The starting design is a 75-residue minibinder that lies against the helices of the flagellar protein FliT from Oxalobacteraceae.

Target sequence: MTSSDVIALYEHIAGLSSQMLAAARANDWASLSMLEQECAEHSRAVESNPLPPLSGADRMRKIALITQILATDRQITEITEPWMARLAEINQRTAAPQELAAH

Starting design: SPLLAAKRRARKLRRKRRKLARDAGGGNDSEDVKEALAFVRFEMARAALLALVVLLNAKENGEKEEKDEEEDDDD

Modelled complex:
């Protein structure tokens, strides 16, 4: 991979993270169903190829993109956090009912 | 290793997805289970995206990658 290829991939990931945030804000959990497969393909390509070191402006751009991705992910976490509690409730409702008798 | 931790999270989410898909196919209903399945798939995609960032950063820094577990569960 070239330095340009690496930066383009970081930019693509940042765009995907923004799409995930918009989907989470809309309670749209299904619209990005192919994203896991797309990320797996990129990961395989990254594992199979030598990567150039980044320096100068490219390194600064990488750092900015990673910072943006992590900030976006934190915003997504704030939206999904109540949903994790709801998921736990749904799992309890489908569990065996003998736990109700223990109280 | 952060990459190994991200791969383990993805595996846990895949197991949860399979359980929810089985419940959905078993006539348990319904909208709640389908919505839970979609949410877990979203979280799997998010985990995969972050794992890709961690992989990119680790490989650029010349970090040795810990051996992946591979699919020996199928064998």
């Amino acid at each position: 991979m070239t330095s340009s290829d690496v930066i383009a991939l970081y930019e693509h990931i940042a765009g995907l993270s923004s799409q995930m945030l918009a989907a989470a804000r809309a309670n749209d959990w299904a619209s990005l169903s192919m994203l896991e497969q797309e990320c797996a393909e990129h990961s395989r390509a990254v594992e199979s190829n030598p990567l150039p070191p980044l320096s100068g402006a490219d390194r600064m751009r990488k750092i900015a993109l990673i910072t943006q991705i992590l900030a976006t992910d934190r915003q997504i976490t704030e939206i999904t956090e109540p949903w994790m509690a709801r998921l736990a409730e749904i799992n309890q409702r489908t569990a065996a009912p003998q736990e109700l008798a223990a109280h | 290793s952060p990459l190994l931790a991200a791969k383990r999270r993805a595996r846990k989410l895949r197991r949860k997805r399979r359980k929810l898909a089985r419940d959905a196919g078993g006539g348990n209903d319904s909208e709640d289970v389908k919505e839970a399945l979609a949410f877990v798939r979203f979280e799997m995609a998010r985990a995969a995206l972050l794992a890709l960032v961690v992989l990119l950063n680790a490989k650029e820094n010349g970090e040795k990658e810990e051996k992946d577990e591979e699919e020996d569960d199928d064998d």

The binder's second helix supplies most of the interface. Its Phe39 and Phe42 rest against target Trp29, its Arg46 pairs with target Asp73, and its Leu49, Leu52 and Val53 gather around target Ile13. Every structure and binding outcome here comes from computational prediction, not measurement. Each step edits the running best, initially the starting design.

Introduced into this binder, Arg46Asn is a predicted setback for binding. On the second helix, arginine forms a salt bridge with target Asp73, hydrogen-bonds to Thr77 and touches Met20 and Ile76. Asparagine still hydrogen-bonds to Asp73, but loses the charge pairing and the Thr77 and Met20 contacts. Length and positive charge probably both matter, and arginine stays.

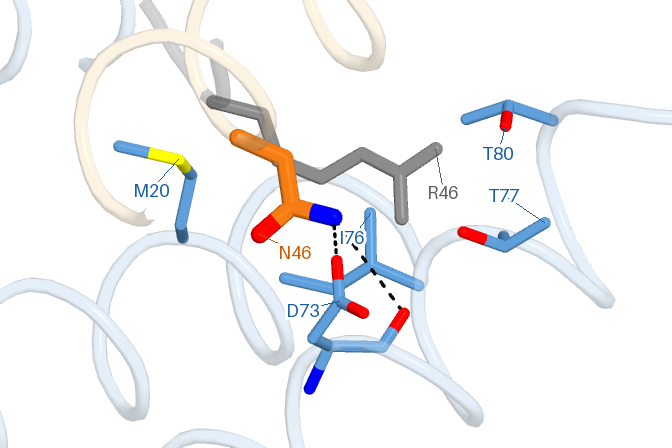
Arg46Asn, with the old side chain gray, the new one orange, and target residues including Met20, Asp73 and Thr77 blue. Here and below, any dashes link polar atoms that lie close in one sampled model; some don't hold up in repeat predictions, and the text doesn't count them.

Following Phe42His, the modelled complex shows essentially unchanged binding. Histidine keeps the ring's contacts with target Met20 and Trp29 but gives up Ile76. A smaller, more polar ring apparently suffices, though the running best keeps phenylalanine.

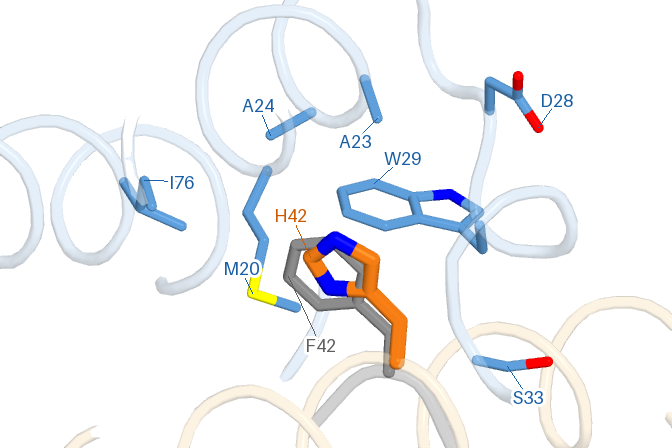
Phe42His beside target Met20, Trp29 and Ile76.

With the running best as the baseline, Ala10Tyr raises predicted affinity. On the first helix, alanine has no lasting contact with the target, whereas tyrosine lies against target Glu36 and hydrogen-bonds to it. That added reach plausibly explains the gain, although distant hydrogen bonds to the target's own Tyr10 disappear. The edit is carried forward.

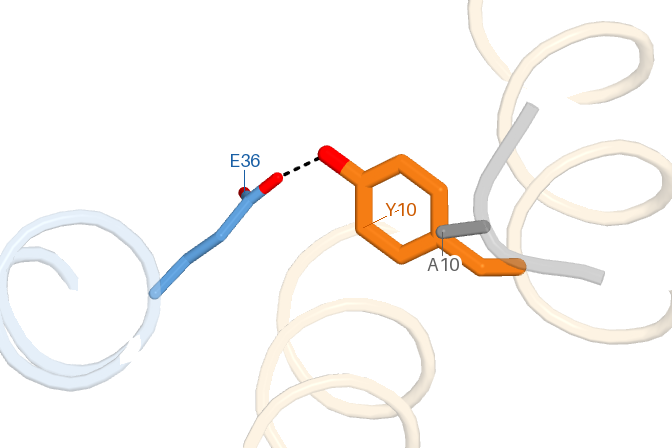
Ala10Tyr beside target Glu36.

With Arg46Ile and Leu52Trp together, the binder is expected to bind far less tightly. Beforehand, the arginine engages target Asp73 and Thr77, and the leucine sits against target Ile13, His42 and Ser43. The variant cannot be placed reliably, so its contacts are unknown. A lost salt bridge or crowding by tryptophan could be responsible, and neither edit is kept.

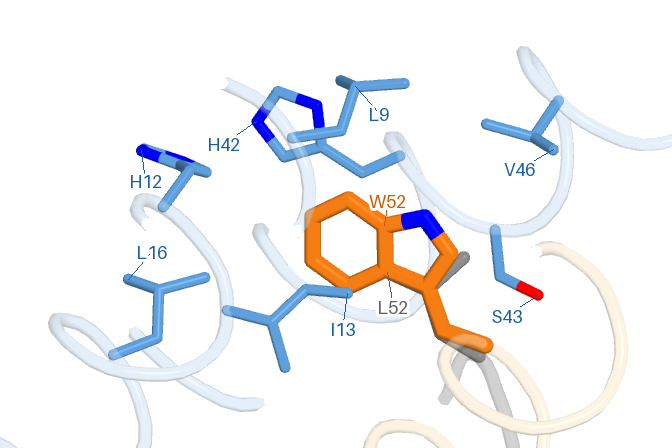
Leu52Trp among target Ile13, His42 and Ser43.

In the next step, Leu55Tyr is a large setback for predicted binding. Late in the second helix, leucine touches target Ser43, Val46 and Glu47. Tyrosine loses Ser43, and binder Tyr10 lets go of target Glu36, suggesting that the bulky ring shifts the binder's seating. Leucine stays.

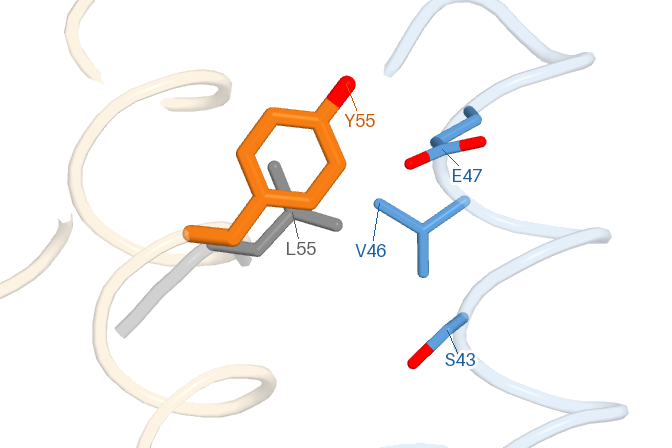
Leu55Tyr beside target Ser43, Val46 and Glu47.

Following Lys16Gln and Asp29Pro, the complex shows improved computed binding. On the first helix, lysine only grazes target Leu87 and Asn91, and glutamine likewise skims these and Met84. Binder position 29, in a loop, has no persistent target contact either way. Binder Asn57 regains its backbone hydrogen bond to target Tyr10, but the local contacts explain little. Proline may stiffen the loop, though neither edit can be credited alone. Both join the running best.

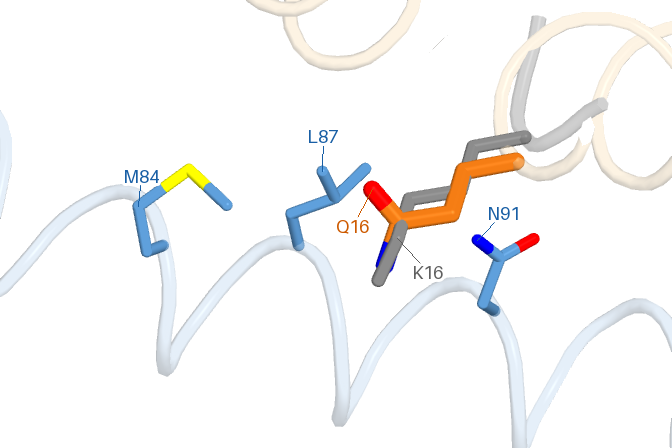
Lys16Gln near target Met84, Leu87 and Asn91.

Against this new baseline, Leu55Met leaves predicted affinity about level. Methionine touches target Ser43, Val46 and Glu47 as leucine does, and its flexible chain presumably adapts where a rigid ring cannot. The edit is not retained.

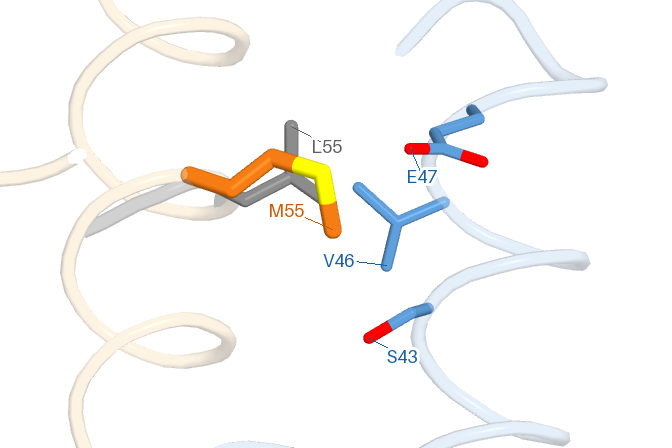
Leu55Met beside target Ser43, Val46 and Glu47.

With Gln16Glu, the binder is expected to bind about as tightly. Glutamate turns a glancing contact with target Asn91 into a hydrogen bond, while binder Met44 leaves target Glu36. A bond at the interface's edge may earn little because water competes for it. Glutamine stays.

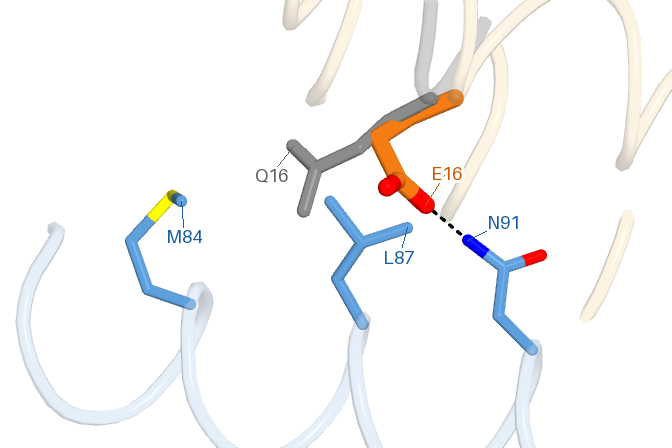
Gln16Glu near target Met84, Leu87 and Asn91.

Introduced together, Ala45Gly and Leu56Val are neutral for predicted binding. Alanine rests on target Leu35 and Glu36, which glycine merely brushes, while valine preserves leucine's contacts with target Leu9, Tyr10 and Val46. A new contact between binder Ala48 and target Cys39 may offset this trimming of the second helix. Neither edit is kept.

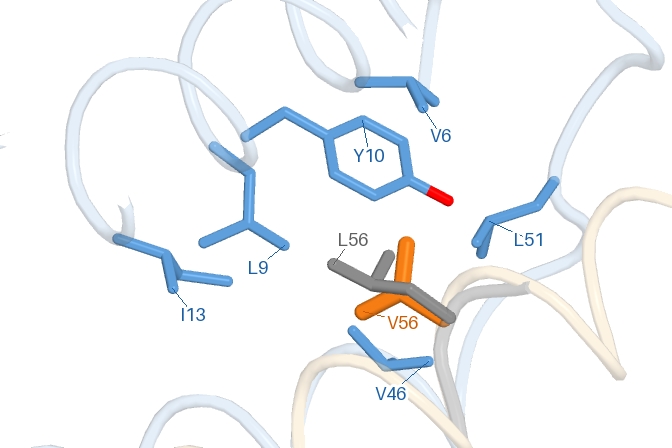
Leu56Val among target Leu9, Tyr10 and Val46.

Following Lys19Glu and Phe39Lys, the modelled complex shows impaired binding. Binder position 19, on the first helix, hardly reaches target Asn91 in either form. Phenylalanine contacts target Trp29, Thr80, Trp83, Met84 and Leu87, whereas lysine keeps only the tryptophans. Putting a charge in this hydrophobic patch is the likelier cause, though the step does not isolate it. Both edits are dropped.

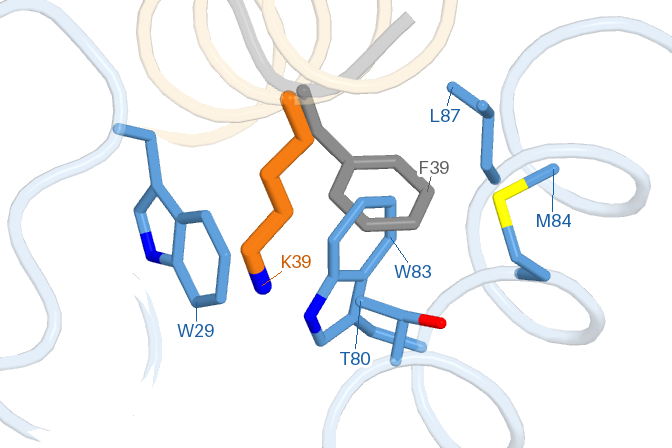
Phe39Lys among target Trp29, Thr80, Trp83, Met84 and Leu87.

Compared with the running best, Phe39Tyr keeps predicted affinity near baseline. Tyrosine holds on to target Trp29 and Trp83, trading Thr80, Met84 and Leu87 for Arg86. Keeping an aromatic ring against the tryptophans may be enough. Phenylalanine remains.

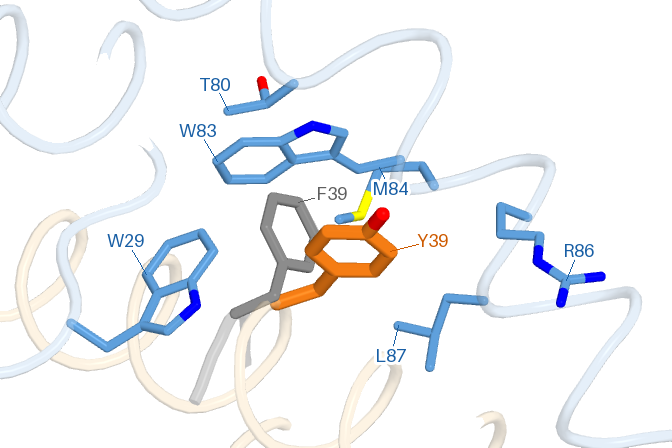
Phe39Tyr among target Trp29, Trp83 and Arg86.

With Lys59Arg, the binder is expected to hold about as tightly. Near the second helix's end, lysine hydrogen-bonds to the backbone of target Val46, Glu47 and Asn49. Arginine, also a good donor, keeps the Val46 and Asn49 bonds and leans on Glu47, apparently an even exchange. Lysine stays.

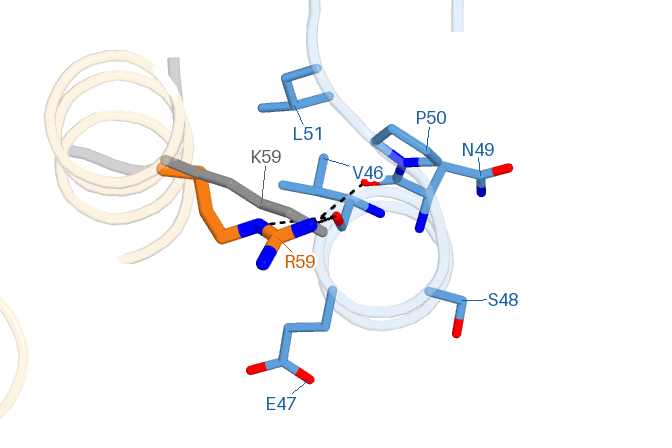
Lys59Arg beside target Val46, Glu47, Asn49 and Leu51.

Introduced as a pair, Asp23Asn and Lys59His are a neutral change for computed binding. On the first helix, asparagine keeps aspartate's contact with target Thr94 and adds a hydrogen bond to its backbone. Histidine retains lysine's bonds to target Val46 and Asn49 but loses the one to Glu47. The effects may be small or may cancel, and neither edit is adopted.

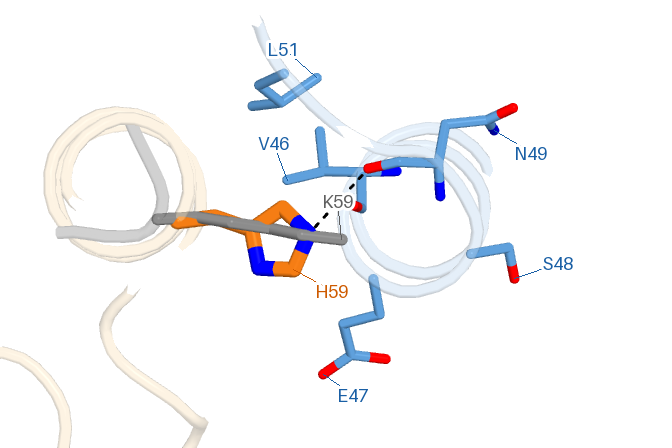
Lys59His beside target Val46, Glu47, Asn49 and Leu51.

Following Leu55Ser, predicted binding is essentially unchanged. Serine gives up leucine's contacts with target Ser43, Val46 and Glu47 without steady replacements. That packing therefore seems dispensable, which points to bulk as the trouble with tyrosine. The running best keeps leucine.

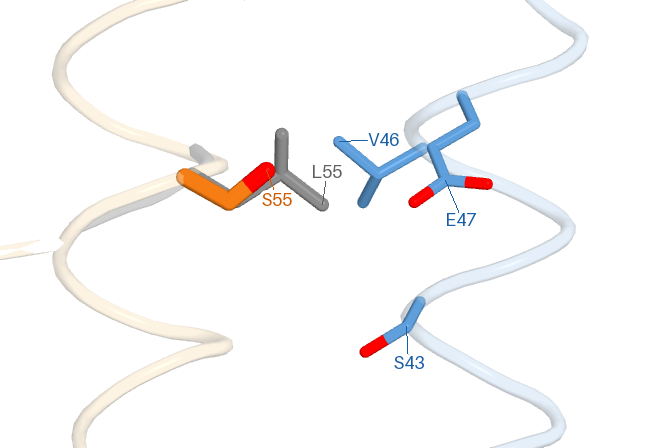
Leu55Ser near target Ser43, Val46 and Glu47.

Relative to the running best, Leu56Met holds computed affinity near baseline. Methionine keeps leucine's contacts with target Leu9, Tyr10 and Val46 and adds Leu51, while binder Asn57 loses its bond to target Tyr10. The patch appears to accept several hydrophobic shapes. Leucine stays.

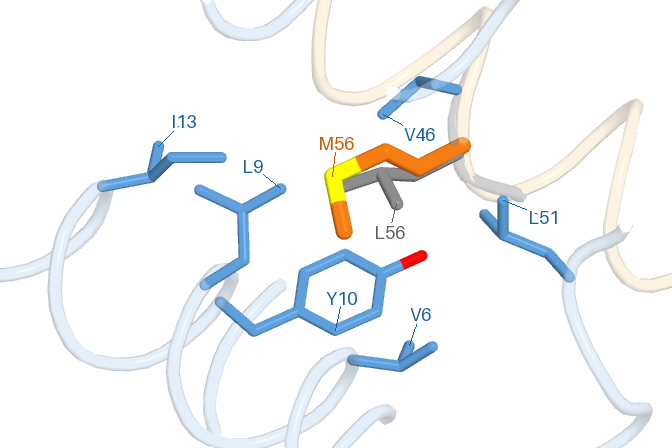
Leu56Met among target Leu9, Tyr10, Val46 and Leu51.

With Val40Leu, the binder is expected to bind more tightly. Both side chains reach from the second helix to target Leu87, but binder Glu35 now also meets target Trp29, and binder Ala36 meets target Trp83. The longer leucine may settle this stretch more snugly against the hydrophobic surface. The edit is carried forward.

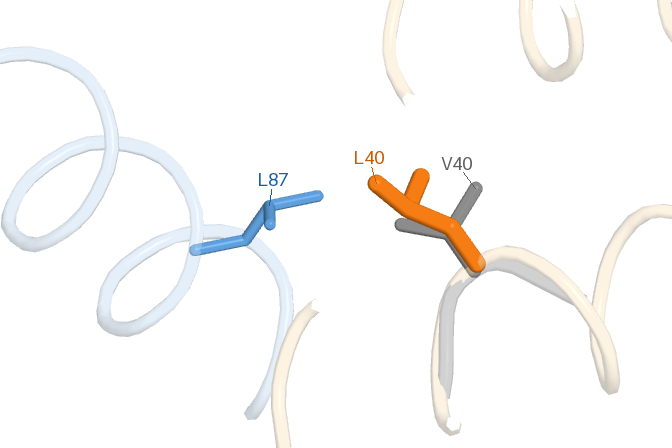
Val40Leu beside target Leu87.

The best design overall combines Ala10Tyr, Lys16Gln, Asp29Pro and Val40Leu. It is predicted to bind far better than the start, with a confidently modelled interface.

Final design: SPLLAAKRRYRKLRRQRRKLARDAGGGNPSEDVKEALAFLRFEMARAALLALVVLLNAKENGEKEEKDEEEDDDD

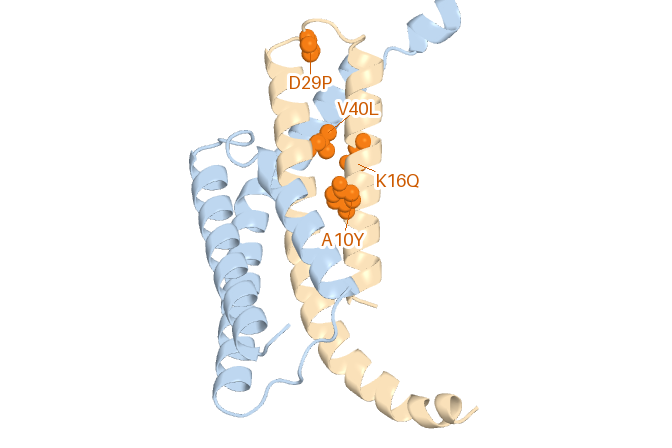
The whole final complex, with the target pale blue, the binder pale orange and side chains that differ from the start as orange spheres.

For this target, the predictions favor a long hydrophobic helical face with well-placed polar partners. On the binder, that means an aromatic ring at 39 against target Trp29 and Trp83, a ring at 42, leucine at 40, and arginine at 46 to pair with target Asp73. Binder Leu49, Leu52 and Val53 cover target Ile13, though none is tested alone. Binder position 56 suits a nonaromatic hydrophobic side chain, and 59 a hydrogen-bond donor for the target's backbone.

Away from that helix, the predictions favor binder Tyr10 reaching target Glu36, and binder Gln16 and Pro29 as a pair. They argue against shortening binder Arg46 to asparagine or placing bulky tyrosine at 55, where serine and methionine are tolerated. They also disfavor the combinations of Arg46Ile with Leu52Trp and Lys19Glu with Phe39Lys.